# A minibinder on the acidic face of an addiction module component

The surface that this binder covers on its target, an addiction module component from Hyphomicrobiales, is mostly helical. It consists of a nonpolar patch bordered by acidic side chains, some of them in an adjoining loop. The 67-residue minibinder lays the first two of its three helices across it.

Target sequence: MTNFATIPEREFASALETMTDEELFELMADLERRSEASKQASPEDDVFAKIVLAETAIEKRFPGQMLVPYKDWKNRPDRLAPR

Starting binder: MNHEERLRFLRREASEYLVADDEEYKSAIRVLTFLIFRASRALDRYSDEEIDEILESIEDFYRENIA

This is the structural model for those sequences.
Amino acid sequence: MTNFATIPEREFASALETMTDEELFELMADLERRSEASKQASPEDDVFAKIVLAETAIEKRFPGQMLVPYKDWKNRPDRLAPR
Amino acid sequence: MNHEERLRFLRREASEYLVADDEEYKSAIRVLTFLIFRASRALDRYSDEEIDEILESIEDFYRENIA
């Protein structure tokens, strides 16, 4: 995956539409990790915009499920224990 | 609307403005996305009443600064 922290939000949004579900979930987890690494959050940091875009993409794929598919994927043993 | 439906609405609105890439609203939309992010992480940590206050504040910000 390219470094999505540096691309514009419109280009980022387009890239989300071409991802597999697993790629999207991996990106979402990475963005959350990045947001947690910043102890001095700036409200205008674009990481939060990218998180919202990724969450919206997940909801579009799994409407009405409150991001449960992502939360379940995130906590799967396979993700924590490589094959 | 329950709390998750209110957040979903705000996410959808913010996403539409981000895709439109309107410089006039760019700073306000980024603040909105930060507020949405915090609220989504707060849903299981605070009472329904506290979450309602948080969401109402975000909805007020959206109406006053964006919509």
């Amino acid at each position: 995956m390219t470094n999505f922290a540096t691309i514009p939000e419109r280009e980022f949004a387009s890239a989300l539409e071409t991802m597999t579900d697993e790629e999207l979930f991996e990106l979402m987890a990475d963005l959350e990790r990045r947001s947690e690494a910043s102890k001095q959050a700036s409200p205008e940091d674009d990481v939060f915009a990218k998180i919202v875009l990724a969450e919206t993409a997940i909801e579009k794929r799994f409407p009405g499920q409150m991001l449960v598919p992502y939360k379940d994927w995130k906590n799967r043993p396979d993700r924590l224990a490589p094959r | 609307m329950n709390h998750e439906e209110r957040l979903r609405f705000l996410r959808r609105e913010a996403s539409e403005y981000l895709v439109a890439d309107d410089e006039e609203y760019k700073s306000a939309i980024r603040v909105l996305t930060f507020l949405i992010f915090r609220a989504s992480r707060a849903l299981d940590r605070y009472s329904d009443e506290e979450i309602d206050e948080i969401l109402e504040s975000i909805e007020d910000f959206y109406r006053e600064n964006i919509a």

All structures and outcomes here are computed predictions, not measurements. Each trial compares a variant with the parent, the best design so far. Mutations are always in the binder, and target residues are labelled as such.

## Helix 1 and the rim of the patch

Trial 1 introduces R11→Y/R12→Q/F34→A. R11 lies against target V52 and forms a salt bridge with target E55, R12 grazes target T56, and F34 covers target A41, P43 and F48. In predicted binding, the variant is impaired. Y11 offers target E55 a neutral hydrogen bond, and A34 no longer reaches target A41. Lost charge pairing or reduced burial could be responsible.

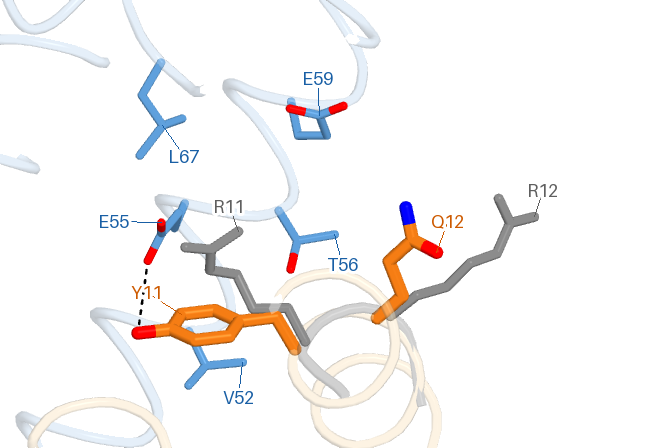
R11→Y/R12→Q beside target V52, E55 and T56, with old side chains gray, new ones orange and target residues blue. Throughout, dashed lines are the polar contacts of just the one model drawn; the text follows the consensus of the predictions, so the two can differ.

Trial 2 makes M1→P/D21→G/S40→T/E49→G. D21 sits near the like charge of target E9, S40 brushes target E55, and the others make no lasting contact. Following these mutations, the binder is predicted to bind more strongly, and it becomes the parent. G21 just reaches target R10, while T40 behaves like serine. Relief of charge repulsion is a plausible cause, though it is not tested alone.

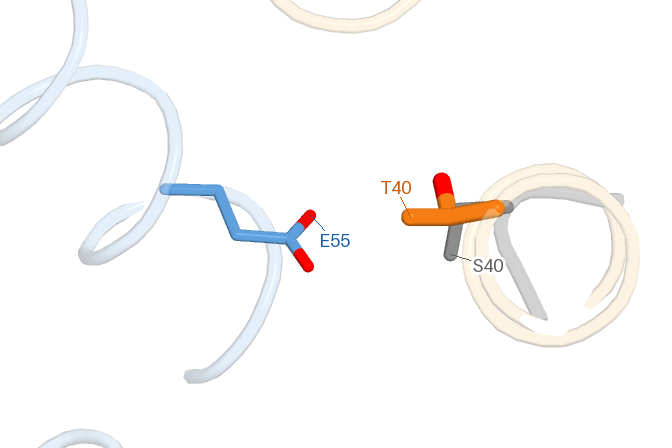
S40→T beside target E55.

Trial 3 evaluates E4→Y/T33→R/F34→R. E4 rests on target M66, T33 on target A49 and V52, and F34 on target P43 and F48. T33 also hydrogen-bonds to the backbone of target A49. The result is a far looser predicted binder than the parent. It cannot be placed reliably on the target, perhaps because two arginines are costly to bury against a nonpolar patch.

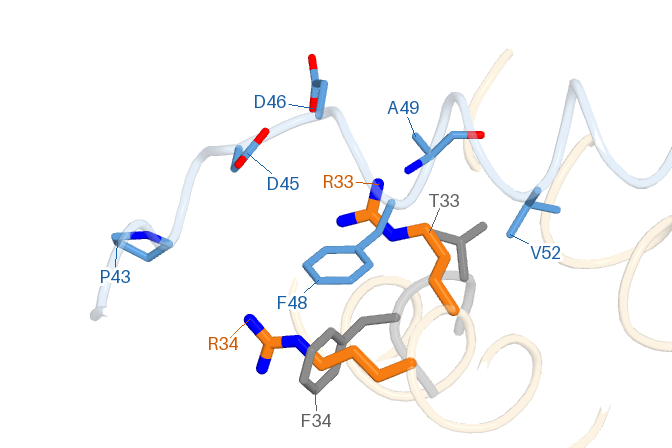
T33→R/F34→R near target P43, F48, A49 and V52.

Trial 4 combines S15→T/L35→M/R38→L/L43→I. Only S15 engages the target, through packing and a hydrogen bond with target T56. The modelled complex is likely about as tight as the parent's, so the parent stays. T15 keeps the bond and touches target L53, suggesting that either small hydroxyl side chain can serve.

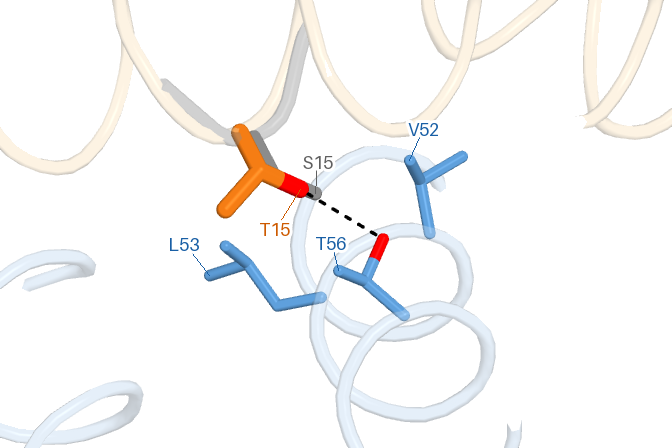
S15→T with target V52, L53 and T56.

Trial 5 makes R8→E/R11→H/S15→Q/S27→E. R8 leans on target E59, R11 pairs with target E55 and E59, and S15 and S27 hydrogen-bond to target T56 and E44, respectively. The set is predicted to leave binding about unchanged and is not kept. E8 nears the like charge of target E59 but bonds to the backbone of target G64. H11 bonds to target E55 and T56, Q15 bonds to target K60, and E27 loses contact. The new hydrogen bonds may offset the lost salt bridges.

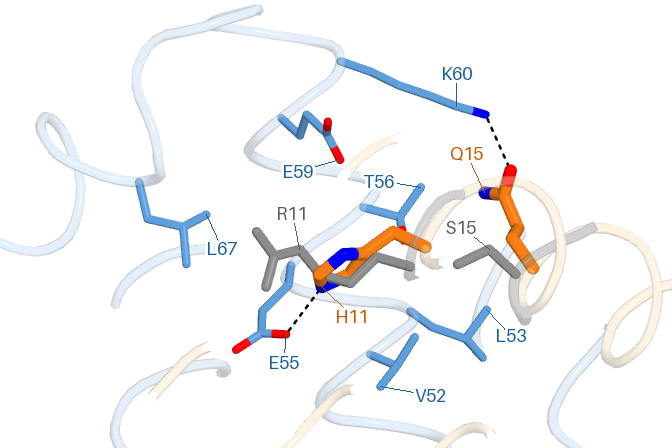
R11→H/S15→Q with target E55, T56, E59 and K60.

## The nonpolar patch and the acidic loop

Trial 6 introduces E4→K/L18→F/F37→V/R41→K. E4 touches target M66, L18 covers target A49 and L53, and F37 meets target S35, F48 and I51. In this parent, R41 bridges target E32 and E55. The mutations seem to diminish predicted affinity. K4 and F18 retain the old contacts, with F18 adding target E9, but V37 loses target S35 and K41 trades both salt bridges for a hydrogen bond to that serine. The shorter side chains at 37 and 41 may lack the necessary reach.

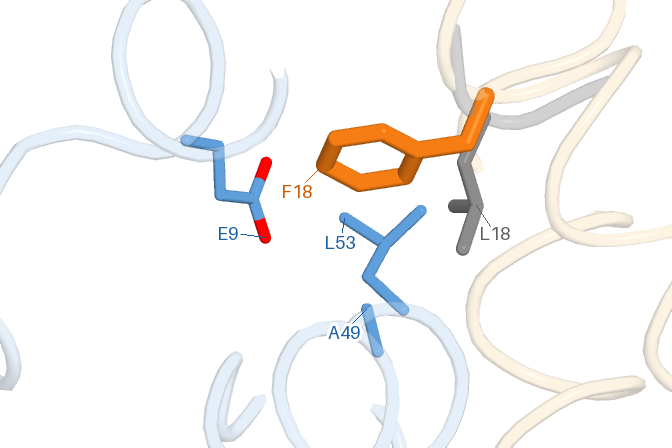
L18→F with target E9, A49 and L53.

Trial 7 makes E23→P/V31→T/T33→A. E23 has no stable partner, V31 skims target P43 and E44, and T33 sits on target A49 and V52. In computed binding, the variant is essentially unchanged, and the parent stays. A33 preserves the packing without the bond to the backbone of target A49, so that bond appears dispensable.

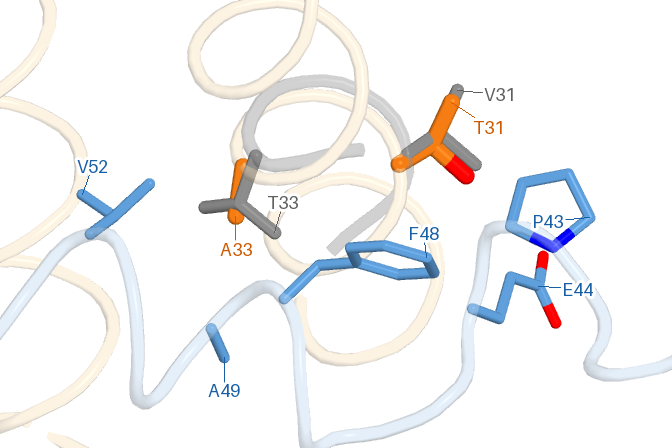
V31→T/T33→A near target P43, E44, A49 and V52.

Trial 8 combines L18→P/R30→M/V31→I/F34→M. L18 and F34 cover the nonpolar patch, V31 skims the target loop, and R30 pairs with target E9 while lying along target E44 and D46. After these changes, the binder is expected to bind far more weakly. No dependable binding arrangement emerges. Proline may distort helix 1, and methionine cannot replace the charge of R30.

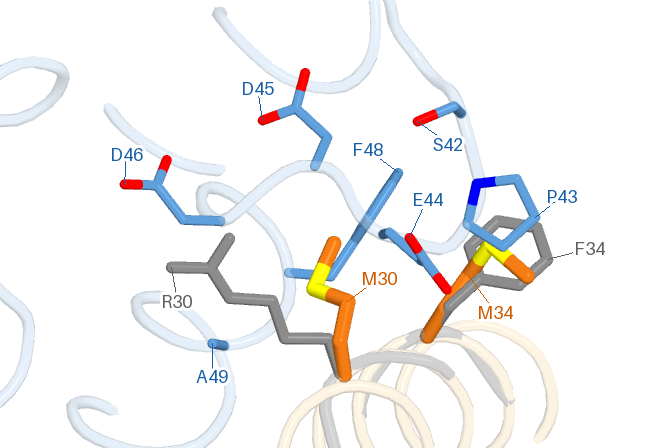
R30→M/F34→M, laid onto the parent's pose, near target P43, E44, D46 and F48.

Trial 9 evaluates E4→W/R30→N/T33→F/R41→H. E4 contacts target M66 and T33 contacts target A49 and V52, while R30 pairs with target E9 and R41 with target E32 and E55. The variant is a looser predicted binder than the parent. W4 and F33 add packing on target L67 and L53, respectively, but N30 and H41 make hydrogen bonds in place of salt bridges. S15 also leaves target T56, and L18 leaves target A49. Besides the loss of charge, the bulky F33 may be displacing helix 1.

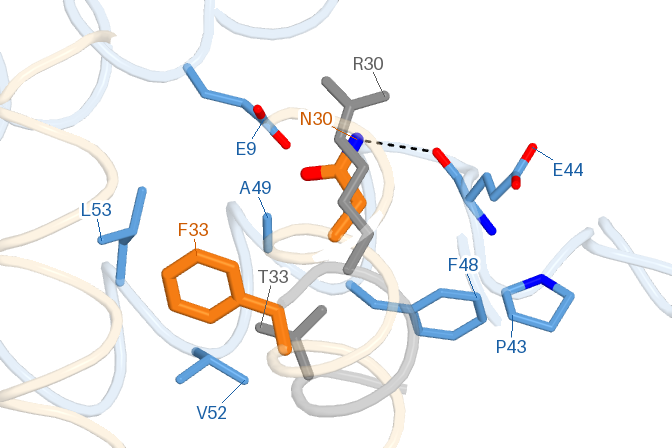
R30→N/T33→F with target E9, E44, A49, V52 and L53.

Trial 10 makes R8→A/S27→E/T33→A/N65→H. R8 rests on target E59, S27 bonds to target E44, T33 meets target A49 and V52, and N65 has no steady partner. The modelled complex is likely little different in strength, and the parent is retained. A8 hardly reaches target E59, and E27 faces the like charge of target E44, whose backbone now bonds to R30. A33 again keeps its packing, which suggests that a small side chain suffices.

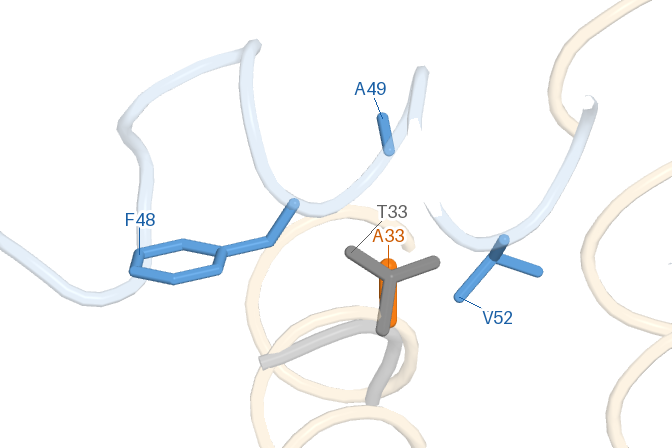
T33→A beside target F48, A49 and V52.

## Around target V52 and E55

Trial 11 introduces N2→T/E13→Q/I36→V/A67→Q. Of these residues, only I36 contacts the target, at target V52. The set is predicted to strengthen binding and is carried forward. V36 only grazes target V52, R11 leaves it, and S27 loses its hydrogen bond, while R30 gains a salt bridge with target D46. The binder may settle differently, but the contacts do not clearly explain the gain.

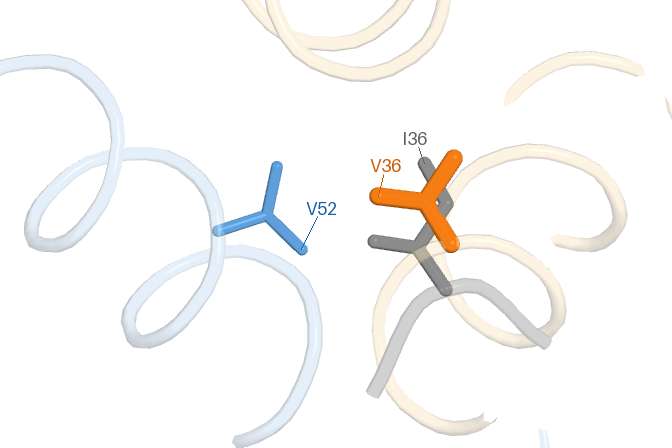
I36→V beside target V52.

Trial 12 makes S15→G/F37→Y/R41→V. S15 bonds to target T56, F37 lies on target F48 and I51, and R41 bridges target E32 and E55. Together the mutations seem to diminish predicted affinity sharply. Y37 keeps its packing and bonds to target S35, but G15 loses its hydrogen bond and V41 loses contact entirely. The missing polar contacts are likely causes, and glycine may also destabilize helix 1.

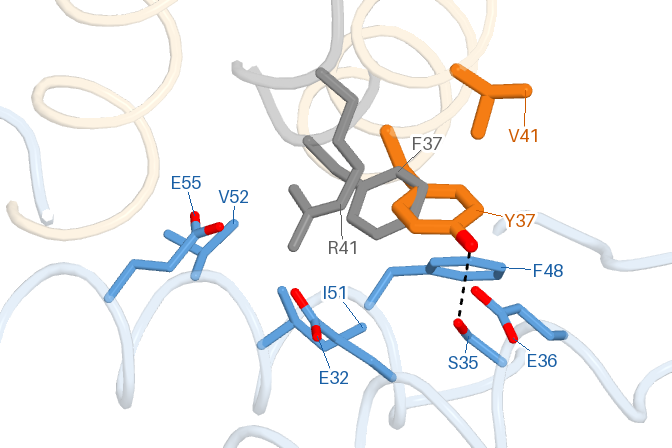
F37→Y/R41→V with target E32, S35, F48, I51 and E55.

Trial 13 combines R11→N/S15→H/L18→R/V36→R. R11 pairs with target E55 and E59, S15 bonds to target T56, L18 touches target E9, A49 and L53, and V36 borders target V52. In predicted binding, the variant is severely impaired. Its position on the target is uncertain. As in trial 3, arginines aimed at the nonpolar patch may be poorly accommodated, despite the acidic surroundings.

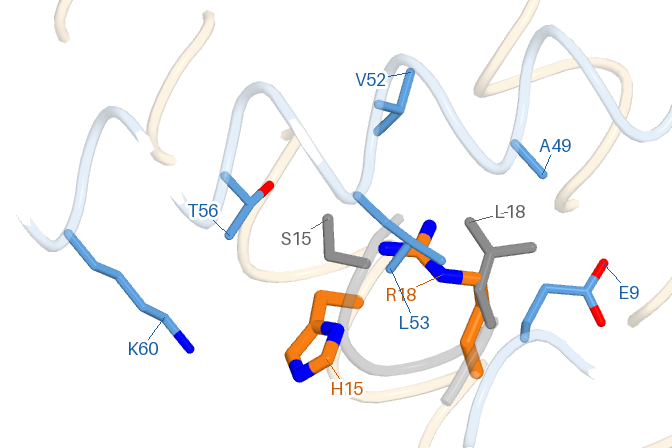
S15→H/L18→R, laid onto the parent's pose, near target E9, A49, L53 and T56.

Trial 14 introduces R11→S/A14→F/L18→F/V36→L. R11 bridges target E55 and E59, L18 rests on the patch, and A14 and V36 lightly touch target V52. With these mutations, the binder is computed to bind far more weakly. There is no trustworthy complex to inspect. F18 still allows a defined complex in trial 6, so combined crowding around target V52, lost salt bridges or both may be responsible.

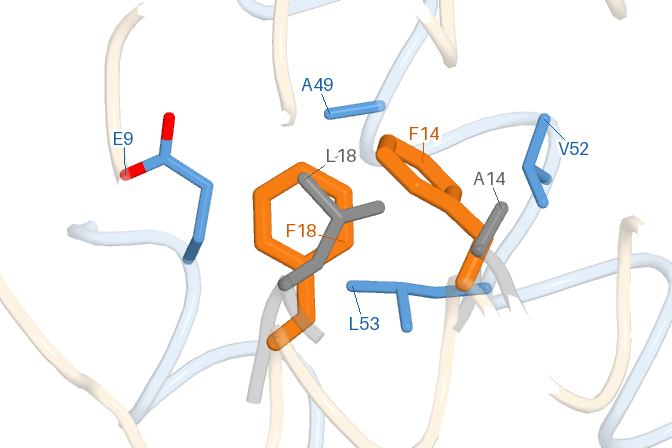
A14→F/L18→F near target E9, A49, V52 and L53.

Trial 15 evaluates F37→Y/R38→L/G49→A. F37 covers target F48 and I51, and the other two lack steady contacts. The variant is predicted to be about as tight a binder as the parent, which stays. Y37 keeps the ring's packing and again bonds to target S35. Its tolerance here points to S15→G, R41→V or both as the source of the decline in trial 12.

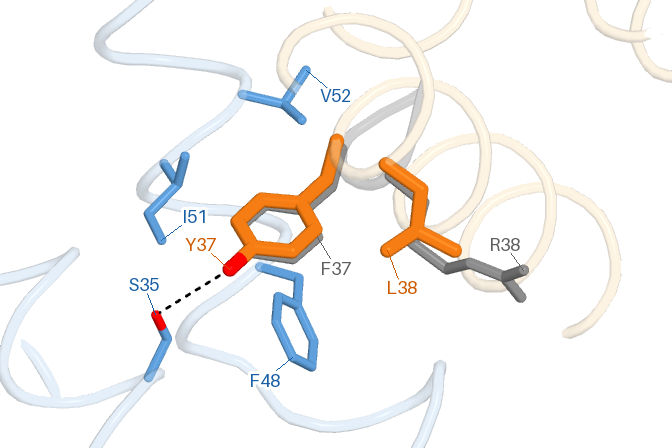
F37→Y/R38→L with target S35, F48 and I51.

## The acidic borders of the site

Trial 16 makes S27→Y/R30→N/T33→Y. S27 brushes target E44, R30 bridges target E9 and D46, and T33 sits on target A49 and V52. The modelled complex is likely far looser than the parent's. Its geometry is unresolved, but the mutations echo trial 9. Removing the charge at 30 while enlarging 33 appears unfavorable, although neither trial separates the two effects.

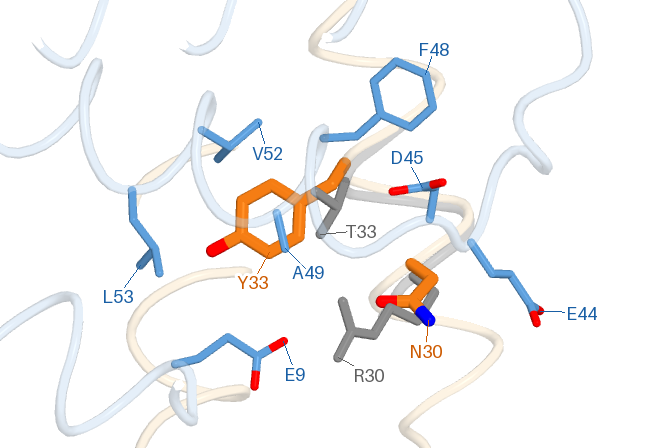
R30→N/T33→Y, laid onto the parent's pose, near target E9, E44, A49 and V52.

Trial 17 combines V19→L/R30→I/F34→R. V19 just reaches target R10, A13 and L53, R30 pairs with target E9 and D46, and F34 covers target P43 and F48. The set is predicted to weaken binding. L19 packs more fully, but I30 forms no salt bridges and R34 retains only target F48. The added packing apparently cannot repay the losses along helix 2.

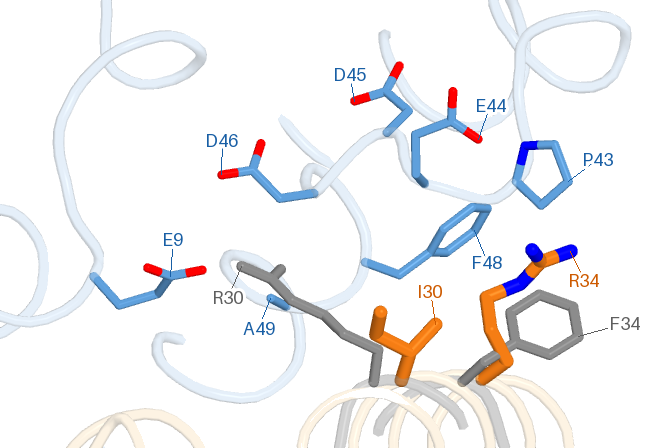
R30→I/F34→R with target E9, P43, D46 and F48.

Trial 18 introduces Y17→A/S27→K/V31→T. S27 grazes target E44, while Y17 and V31 have no persistent partners. The mutations seem to enhance predicted affinity, and the variant becomes the parent. K27 still only grazes target E44, A17 and T31 make no steady contact, and R30 gains a bond to the backbone of target E44. A positive charge near the acidic loop may help, though the contacts explain little.

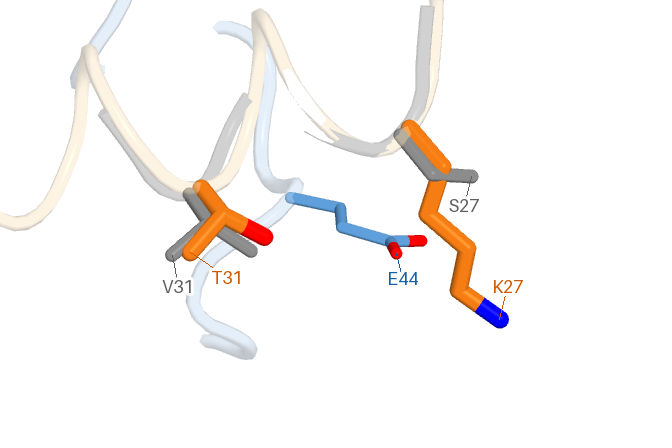
S27→K/V31→T beside target E44.

Trial 19 makes R11→V/G21→Q/K26→F/F37→M. R11 bridges target E55 and E59, G21 skims target A5 and T6, K26 has no stable contact, and F37 lies on target F48 and I51. In computed binding, the variant is greatly impaired. It finds no reliable placement, possibly because it gives up both the charge at 11 and the aromatic ring at 37.

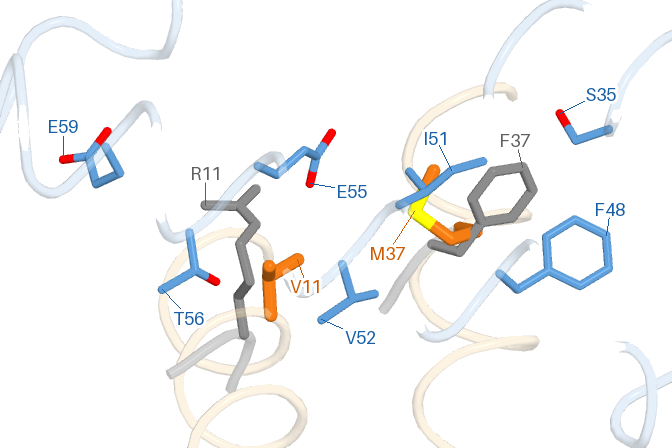
R11→V/F37→M near target F48, I51, E55 and E59.

## The whole interface

The best design is the variant from trial 18, which also carries the mutations of trials 2 and 11. Its interface is confidently modelled, and its predicted binding is far better than that of the starting binder.

Final binder: PTHEERLRFLRRQASEALVAGDEEYKKAIRTLTFLVFRATRALDRYSDGEIDEILESIEDFYRENIQ

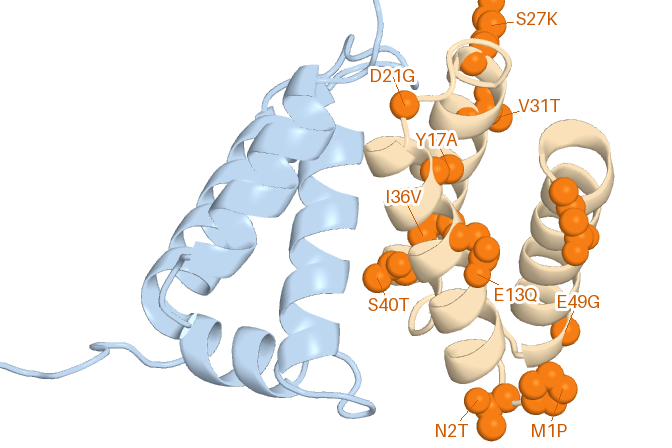
The final complex, with the target pale blue, the binder pale orange and side chains that differ from the start as orange spheres.

The predictions favor a binder that matches the target's nonpolar center with nonpolar side chains: L18 on target A49 and L53, F34 on target P43 and F48, and phenylalanine or tyrosine at 37 on target F48 and I51. Position 33 suits a small residue, threonine or alanine, and the best design keeps 14 and 36 compact beside target V52. Position 15 suits a hydrogen-bonding side chain such as serine, threonine or glutamine.

Around that center, the predictions favor arginines that reach the target's acids: R30 for target E9 and D46, R41 for target E32 and E55, and R11 for target E55 and E59. Every variant that replaces R30 or R41 fares worse, whereas histidine at 11 is tolerated in one combination.

Because the mutations come in groups, these assignments remain inferences. They argue against arginine over the nonpolar patch, bulky rings at 14 or 33, glycine or proline in the contacting stretch of helix 1, and an acidic residue at 21 near target E9.